The target is a nucleotidyltransferase domain-containing protein from the Patescibacteria group.

Target sequence: MKQNYVRKLNLLFKNKLKKHGVVLAYLYGSQARGDVMAESDVDIAVLLDKKVKEEKYLDKTLKLSVLFGQLYPGKEIGILILNQTTPLLKQNAIVEGKELYIADKLQKIMFENKALHEYEDTKKLRNIFNYFLNLRLKNI

Starting minibinder sequence: MKTAQERYEIYQEKKKESQESFEKVAEGYRKNFDNLSEEEKQEYRDLLELHLAGLETYDEILADIEKEMQ

The two are predicted to dock like this:
């Protein structure tokens, strides 16, 4: 993150996030999305409560961009829904990002544990693949 | 992008948070055991197992980062 966009949220704003079903929010960089030409100035990754149905995710994206726009006047807001993203993007938001909002500490712990496990599982497969690729390249 | 040392410190803190969460869940299970239904007992066991698996994964990534820093 080139600029410090971390903001302390007041109680009213936190209550609005909770009403929208937001469990976690991270401020993260556009580099985490793999989109070099990102249009947004401020990127926010959110985890939605499991009770929020996937068919509502587009609606939530639009409403949350407006809501977070109040926190960052004059900035274009990008919203990433963590519930439907890759293990790599989840891990990048968790490690490279900054925590903006935590509705429930237990849910944060469980989300981060699961995201790490998924990331490490894919890492093991990538390491095995790279090991055999490297062996093939050395025997050329 | 964070350095290997910065990632190590972040994962150490997250492991600490997860361990504290595990201890709280375990305490809740122990204190409420006699009053839990079999379904509630199973929910606690599942939650505790997920914490333990997560803690093992944190140990794995911390070890990997240690190798990276050597």
């Amino acid at each position: 993150m080139k600029q410090n966009y971390v903001r302390k949220l007041n109680l009213l704003f936190k209550n609005k996030l909770k009403k929208h079903g937001v469990v976690l929010a991270y401020l993260y960089g556009s580099q985490a999305r793999g989109d070099v030409m990102a249009e947004s100035d401020v990127d926010i990754a959110v985890l939605l409560d499991k009770k929020v149905k996937e068919e509502k995710y587009l609606d939530k994206t639009l409403k949350l961009s407006v809501l977070f726009g109040q926190l960052y006047p004059g900035k274009e807001i990008g919203i990433l829904i963590l519930n439907q993203t890759t293990p790599l993007l989840k891990q990048n938001a968790i490690v490279e990002g900054k925590e903006l909002y935590i509705a429930d500490k237990l849910q944060k712990i469980m989300f981060e544990n699961k995201a790490l496990h998924e990331y490490e599982d894919t890492k093991k497969l990538r390491n095995i693949f790279n090991y055999f690729l490297n062996l093939r390249l050395k025997n050329i | 992008m964070k350095t290997a040392q910065e990632r190590y410190e972040i994962y150490q803190e997250k492991k600490k948070e997860s361990q504290e969460s595990f201890e709280k869940v375990a305490e809740g299970y122990r204190k409420n055991f006699d009053n839990l239904s079999e379904e509630e007992k199973q929910e606690y066991r599942d939650l505790l197992e997920l914490h333990l698996a997560g803690l093992e994964t944190y140990d794995e990534i911390l070890a990997d980062i240690e190798k990276e820093m050597q």

Every structure and binding outcome described here comes from computation rather than experiment.

## Variant 1: Y11L and S21K

The starting design is the first template. Its Y11, in helix 1, hydrogen-bonds to target Q91 and rests against V95 and L116, while its S21 touches target I109. Carrying Y11L and S21K, the binder is predicted to bind far worse than the template. No reliable bound arrangement emerges. Losing the aromatic ring or crowding target I109 with a lysine could be responsible, and neither mutation is kept.

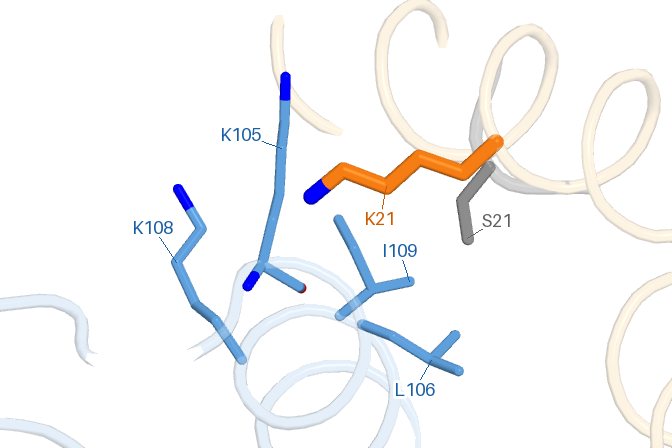
S21K is overlaid on the template's pose, with the old side chain gray, the new one orange, and target K105, L106, K108 and I109 blue. Here and below, any dashes link polar atoms that lie close in one sampled model; the description keeps to bonds found in a majority of the models.

## Variant 2: Y11F and H51L

Y11F removes the hydroxyl that bonds to target Q91, and H51L replaces a helix 2 histidine lying against target M110. For this variant, the predicted affinity holds steady, and the template is unchanged. Binder F11 still covers target V95 and L116, while L51 only grazes target I109 and N113. This suggests that the ring at position 11 matters more than its hydroxyl, although the two mutations could offset each other.

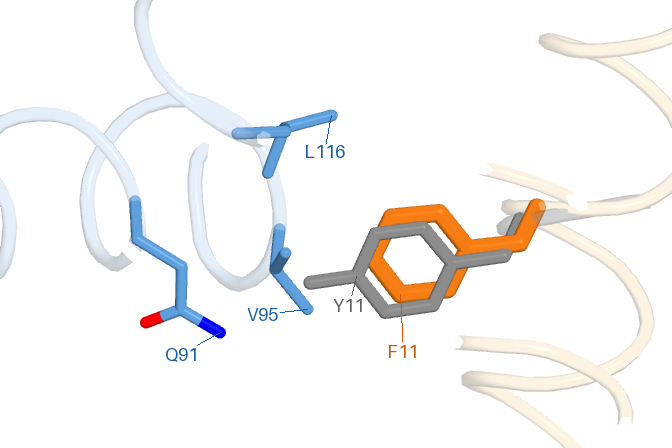
Y11F is shown with target Q91, V95 and L116.

## Variant 3: E17D and D64F

Binder E17 forms a salt bridge with target K108, and binder D64 forms one with target K123. Each also lies near a target acid, E112 and E120 respectively. After E17D and D64F, the binder is expected to hold the target far more loosely than the template does, and both are dropped. The shorter D17 merely brushes target K105, K108 and I109, and F64 finds no stable partner. Losing both salt bridges probably outweighs any relief from repulsion.

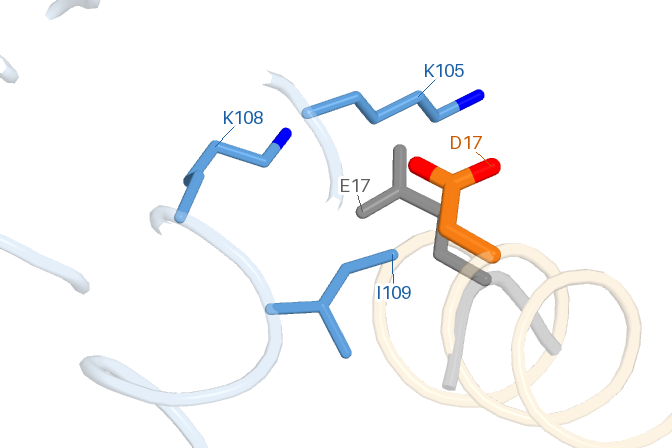
E17D is shown with target K105, K108 and I109.

## Variant 4: S18N

Binder S18, in helix 1, hydrogen-bonds to target N113. For S18N, the affinity prediction is flat, so the template stays. Asparagine preserves the bond, and binder L50 gains contacts with target N113 and K114. However, binder Y11 loses target Q91 and L116, and binder K14 no longer packs against target E112. The gains and losses may cancel.

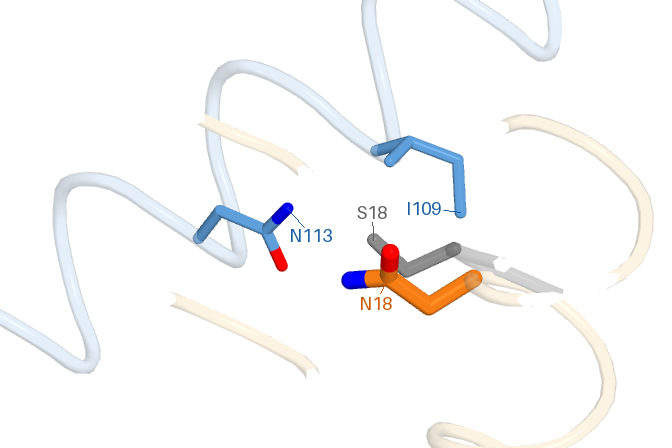
S18N is shown with target I109 and N113.

## Variant 5: K2Y, K14E and E60K

Binder K2, in the opening loop, hydrogen-bonds to the backbone of target V95 and E96. Binder K14 touches target I94 and forms salt bridges with E99 and E112, while binder E60 sits near the like-charged target E120. With K2Y, K14E and E60K, the binder is predicted to grip the target far worse, and none is kept. The variant cannot be placed reliably on the target. An acid at position 14 would plausibly be repelled by the lysine's former partners, but the other mutations may contribute.

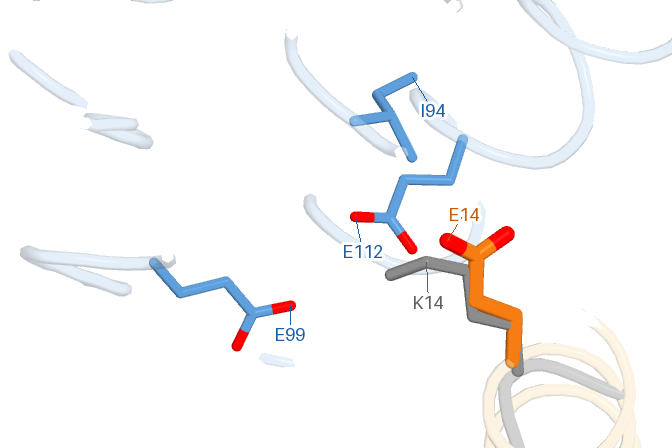
K14E is overlaid on the template's pose beside target I94, E99 and E112.

## Variant 6: L50Q and A53Q

In helix 2, binder L50 lies against target M110, and A53 has no lasting contact. Carrying L50Q and A53Q, the binder is predicted to bind better than the template, and it becomes the new template. Q50 still meets target M110, and Q53 remains without a steady partner. Glutamine may suit partly exposed positions, but the contacts do not explain the gain.

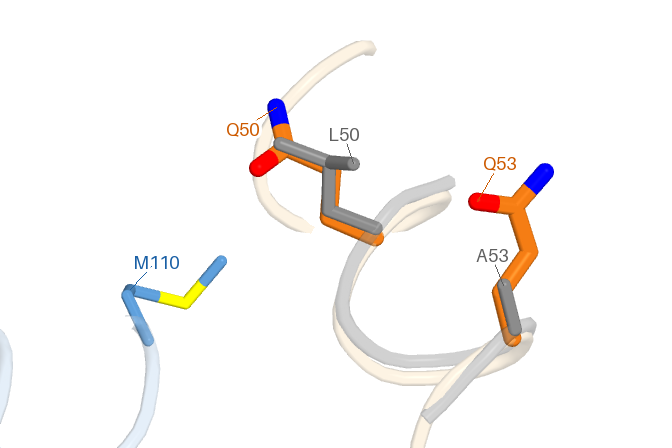
L50Q and A53Q are shown with target M110.

## Variant 7: E17S, S18E and S21N

Along helix 1, binder E17 pairs with target K108, S18 bonds to target N113, and S21 touches target I109. For the variant with E17S, S18E and S21N, the computed affinity declines sharply, and the template stands. No dependable complex is modelled. A likely reading is that removing a salt bridge while enlarging two small interface residues spoils the fit of this helix.

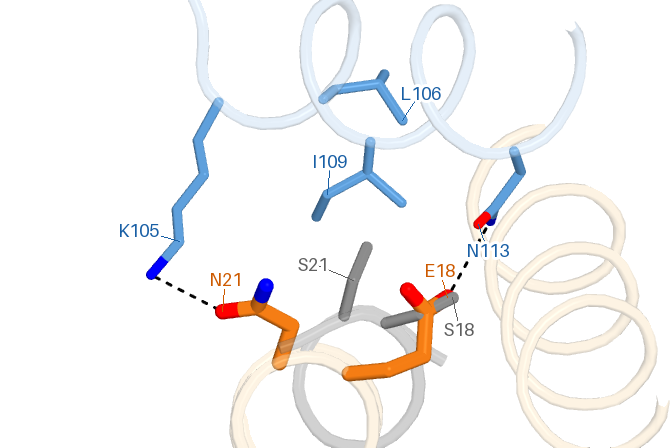
S21N and S18E are shown with target K105, L106, I109 and N113.

## Variant 8: E17F

Here binder E17, which pairs with target K108 close to E112, is changed alone. After E17F, the modelled binder holds the target more loosely than the template does, so glutamate stays. The ring makes only glancing contact with target I109. The salt bridge therefore appears worth having despite the neighbouring negative charge.

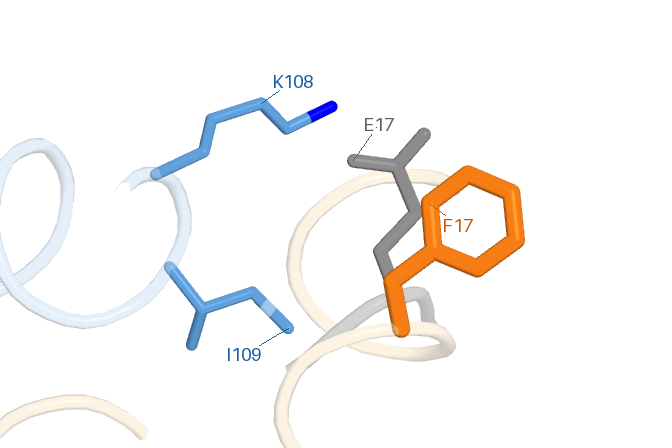
E17F is shown with target K108 and I109.

## Variant 9: I61L and D64K

Late in helix 2, binder I61 sits against target L116 and E120, while D64 lies near target E120 and pairs with K123. For I61L with D64K, the affinity prediction is down, and both are discarded. L61 retains only target L116. K64 now pairs with target E120 but lies near the positive K123. The charge reversal seems to trade one repulsion for another, and reduced packing may add a cost.

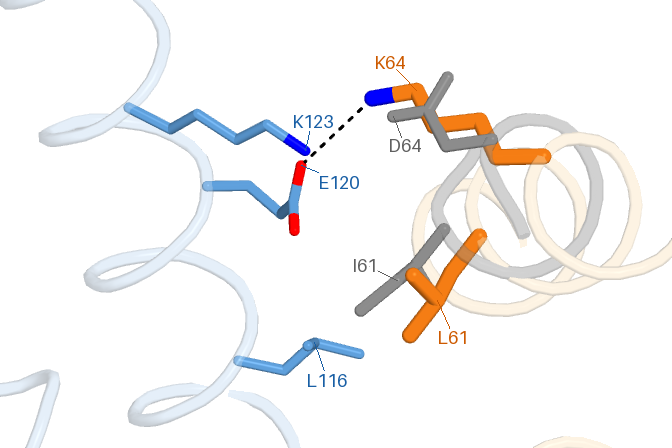
I61L and D64K are shown with target L116, E120 and K123.

## Variant 10: K14F

Binder K14 touches target I94 and pairs with E99 and E112, although target K108 is nearby. With K14F, the binder is expected to grip the target worse, and lysine is retained. F14 contacts target I94 and L116 but cannot form salt bridges, and binder K2 and R7 lose their contacts with target V95. Hydrophobic contact apparently fails to replace charge pairing here.

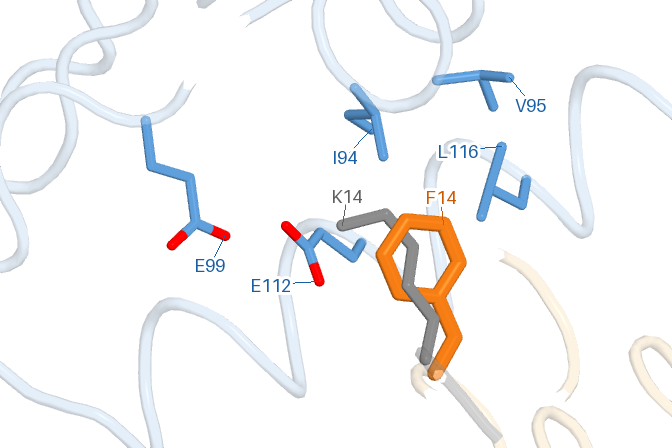
K14F is shown with target I94, V95, E99, E112 and L116.

## Variant 11: H51M

Binder H51 rests on target M110. Carrying H51M, the binder is predicted to bind like the template, which remains in place. Methionine keeps that contact and also reaches target L106. A flexible nonpolar side chain seems compatible with this patch, though the added contact brings no evident benefit.

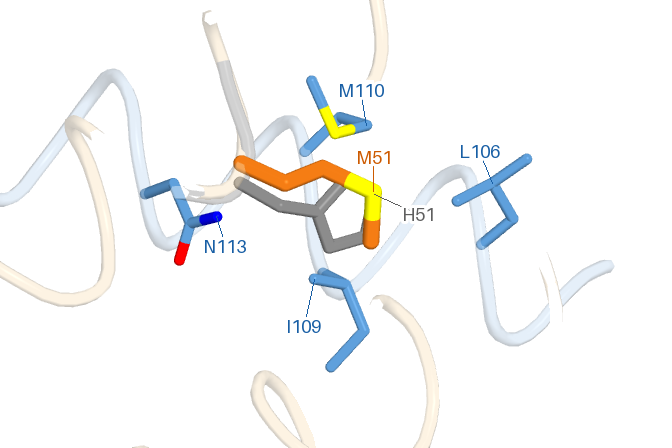
H51M is shown with target L106, I109, M110 and N113.

## Variant 12: K2Y and Y58Q

In this template, binder K2 bonds to the backbone of target V95 and E96 and forms a salt bridge with E96. Binder Y58 leans on target L116. For the variant with K2Y and Y58Q, the predicted affinity declines steeply, and neither is adopted. Y2 touches target E96 and bonds to K98, but the backbone bonds are gone. Q58 leaves target L116 for a hydrogen bond with N113, and binder R7 loses target V95. A loosened loop, lost aromatic packing or both could explain the fall.

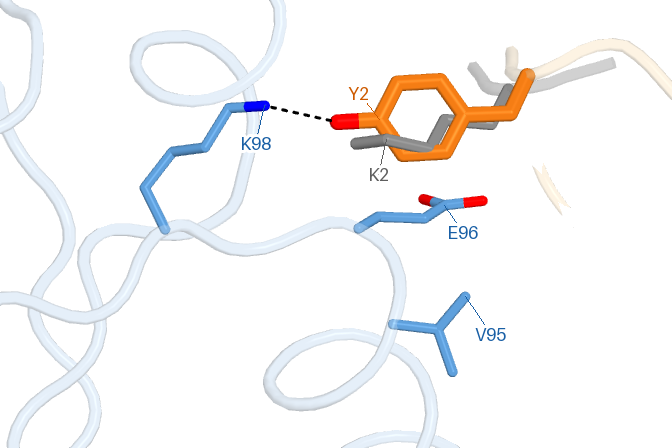
K2Y is shown with target V95, E96 and K98.

## Variant 13: L47A

Binder L47, in helix 2, contacts target L106 and M110. After L47A, the binder is predicted to hold the target more tightly than the template does, and the mutation is carried forward. A47 touches only M110, but binder Q50 now hydrogen-bonds to that target residue's backbone, and binder H51 reaches target I109. The smaller side chain may let its neighbours settle closer to the target.

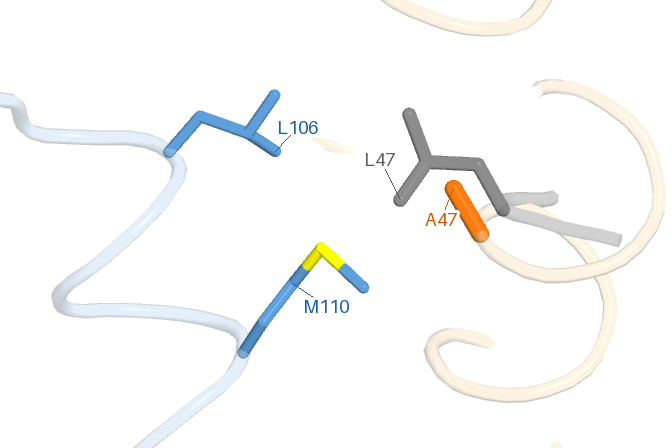
L47A is shown with target L106 and M110.

## Variant 14: H51L

Binder H51 now lies against both I109 and M110 of the target. With H51L, the modelled binder grips the target worse, so the template is unchanged. Leucine keeps only M110, and binder E60 loses a salt bridge to target K124. These losses may outweigh new contacts from binder V25 to target L106 and from binder Y58 to target N113.

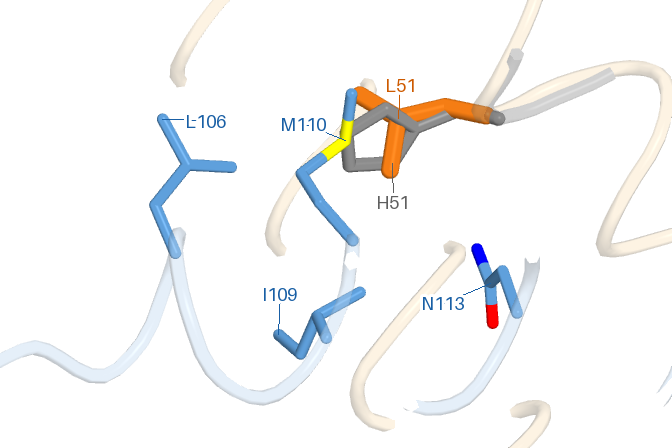
H51L is shown with target L106, I109, M110 and N113.

## Variant 15: S18N, H51L and L55K

Binder S18 bonds to target N113, H51 touches target I109 and M110, and L55 has no persistent target contact. For S18N, H51L and L55K together, the affinity prediction is up, and all three enter the template. N18 keeps the bond to target N113, L51 touches target M110, and K55 has no steady partner. Binder E17, T57 and Y58 gain packing against target I109, H117 and N113 respectively. Meanwhile, binder K14 parts from target E99 and K108, and binder A47 from target M110.

Alone, S18N is neutral on an earlier template and H51L is unfavorable. The gain may therefore come from L55K or from the combination, and no single mutation can take the credit.

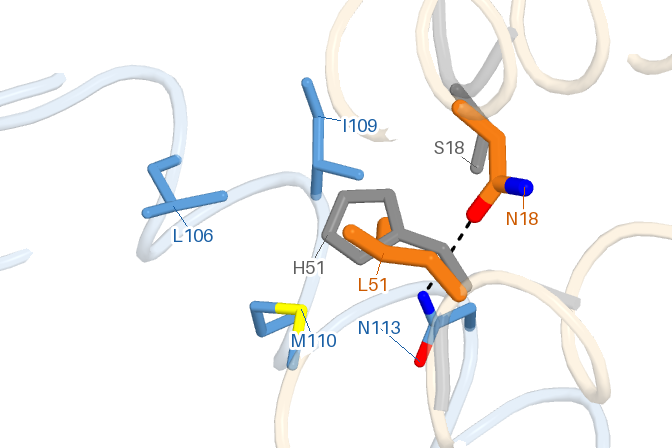
H51L and S18N are shown with target L106, I109, M110 and N113.

## Variant 16: K14F

Binder K14 still touches target I94, but its only salt bridge is now with E112. Carrying K14F, the binder is predicted to bind worse than the template, and lysine stays. F14 again meets target I94 and L116, while binder K2 loses its bonds to the backbone of target V95 and E96, and binder T57 loses target L116. Similar results on two templates suggest that lysine both supplies a useful charge and helps keep the loop seated.

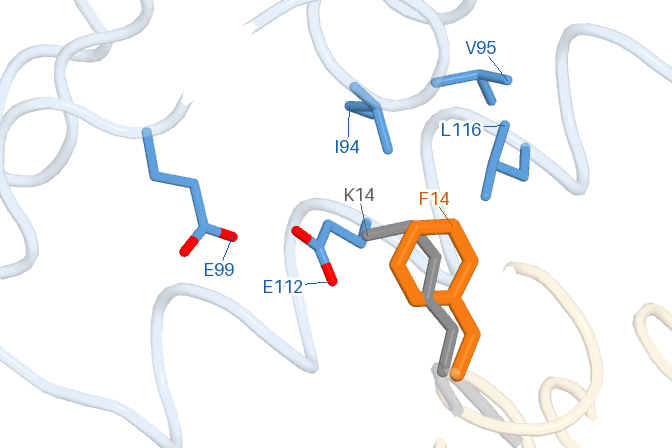
K14F is shown with target I94, V95, E99, E112 and L116.

## What the predictions favor

The best design is variant 15, which carries S18N, L47A, L50Q, H51L, A53Q and L55K. It is predicted to bind far better than the starting design, with a confidently modelled interface.

Final sequence: MKTAQERYEIYQEKKKENQESFEKVAEGYRKNFDNLSEEEKQEYRDALEQLLQGKETYDEILADIEKEMQ

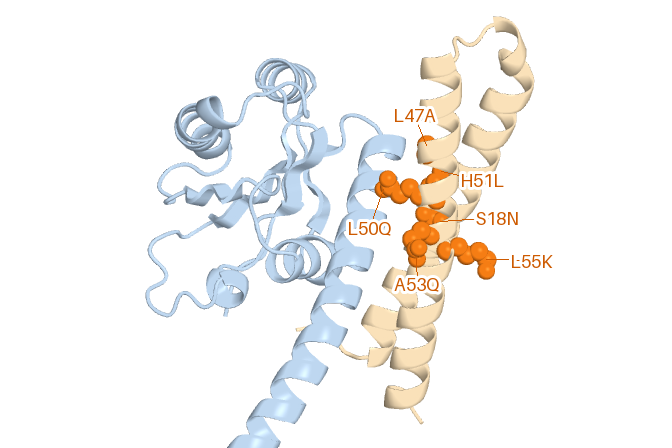
The final complex is shown with the target pale blue, the binder pale orange, and side chains that differ from the start as orange spheres.

In the binder's loop and helix 1, the predictions favor lysine at position 2 for the backbone of target V95 and E96, and an aromatic ring at 11 over target V95 and L116, although neither position is tested alone. Single mutations support lysine at 14, facing target E112, and glutamate at 17, facing target K108. Position 18 suits serine or asparagine bonding to target N113, and serine remains at 21 beside target I109.

In helix 2, they favor a small residue at 47, with glutamine at 50 bonding to target M110 and N113. Position 51 needs to pack against target M110, but its preferred side chain depends on the other mutations present. Binder Q53, T57 and Y58 together cover target L116 and H117, and binder E60 pairs with target K124.

The predictions disfavor phenylalanine in place of the charges at 14 or 17. They also disfavor combinations that put an acid at 14 or 18, enlarge 21, remove the ring at 11 or 58, or replace binder K2 or D64.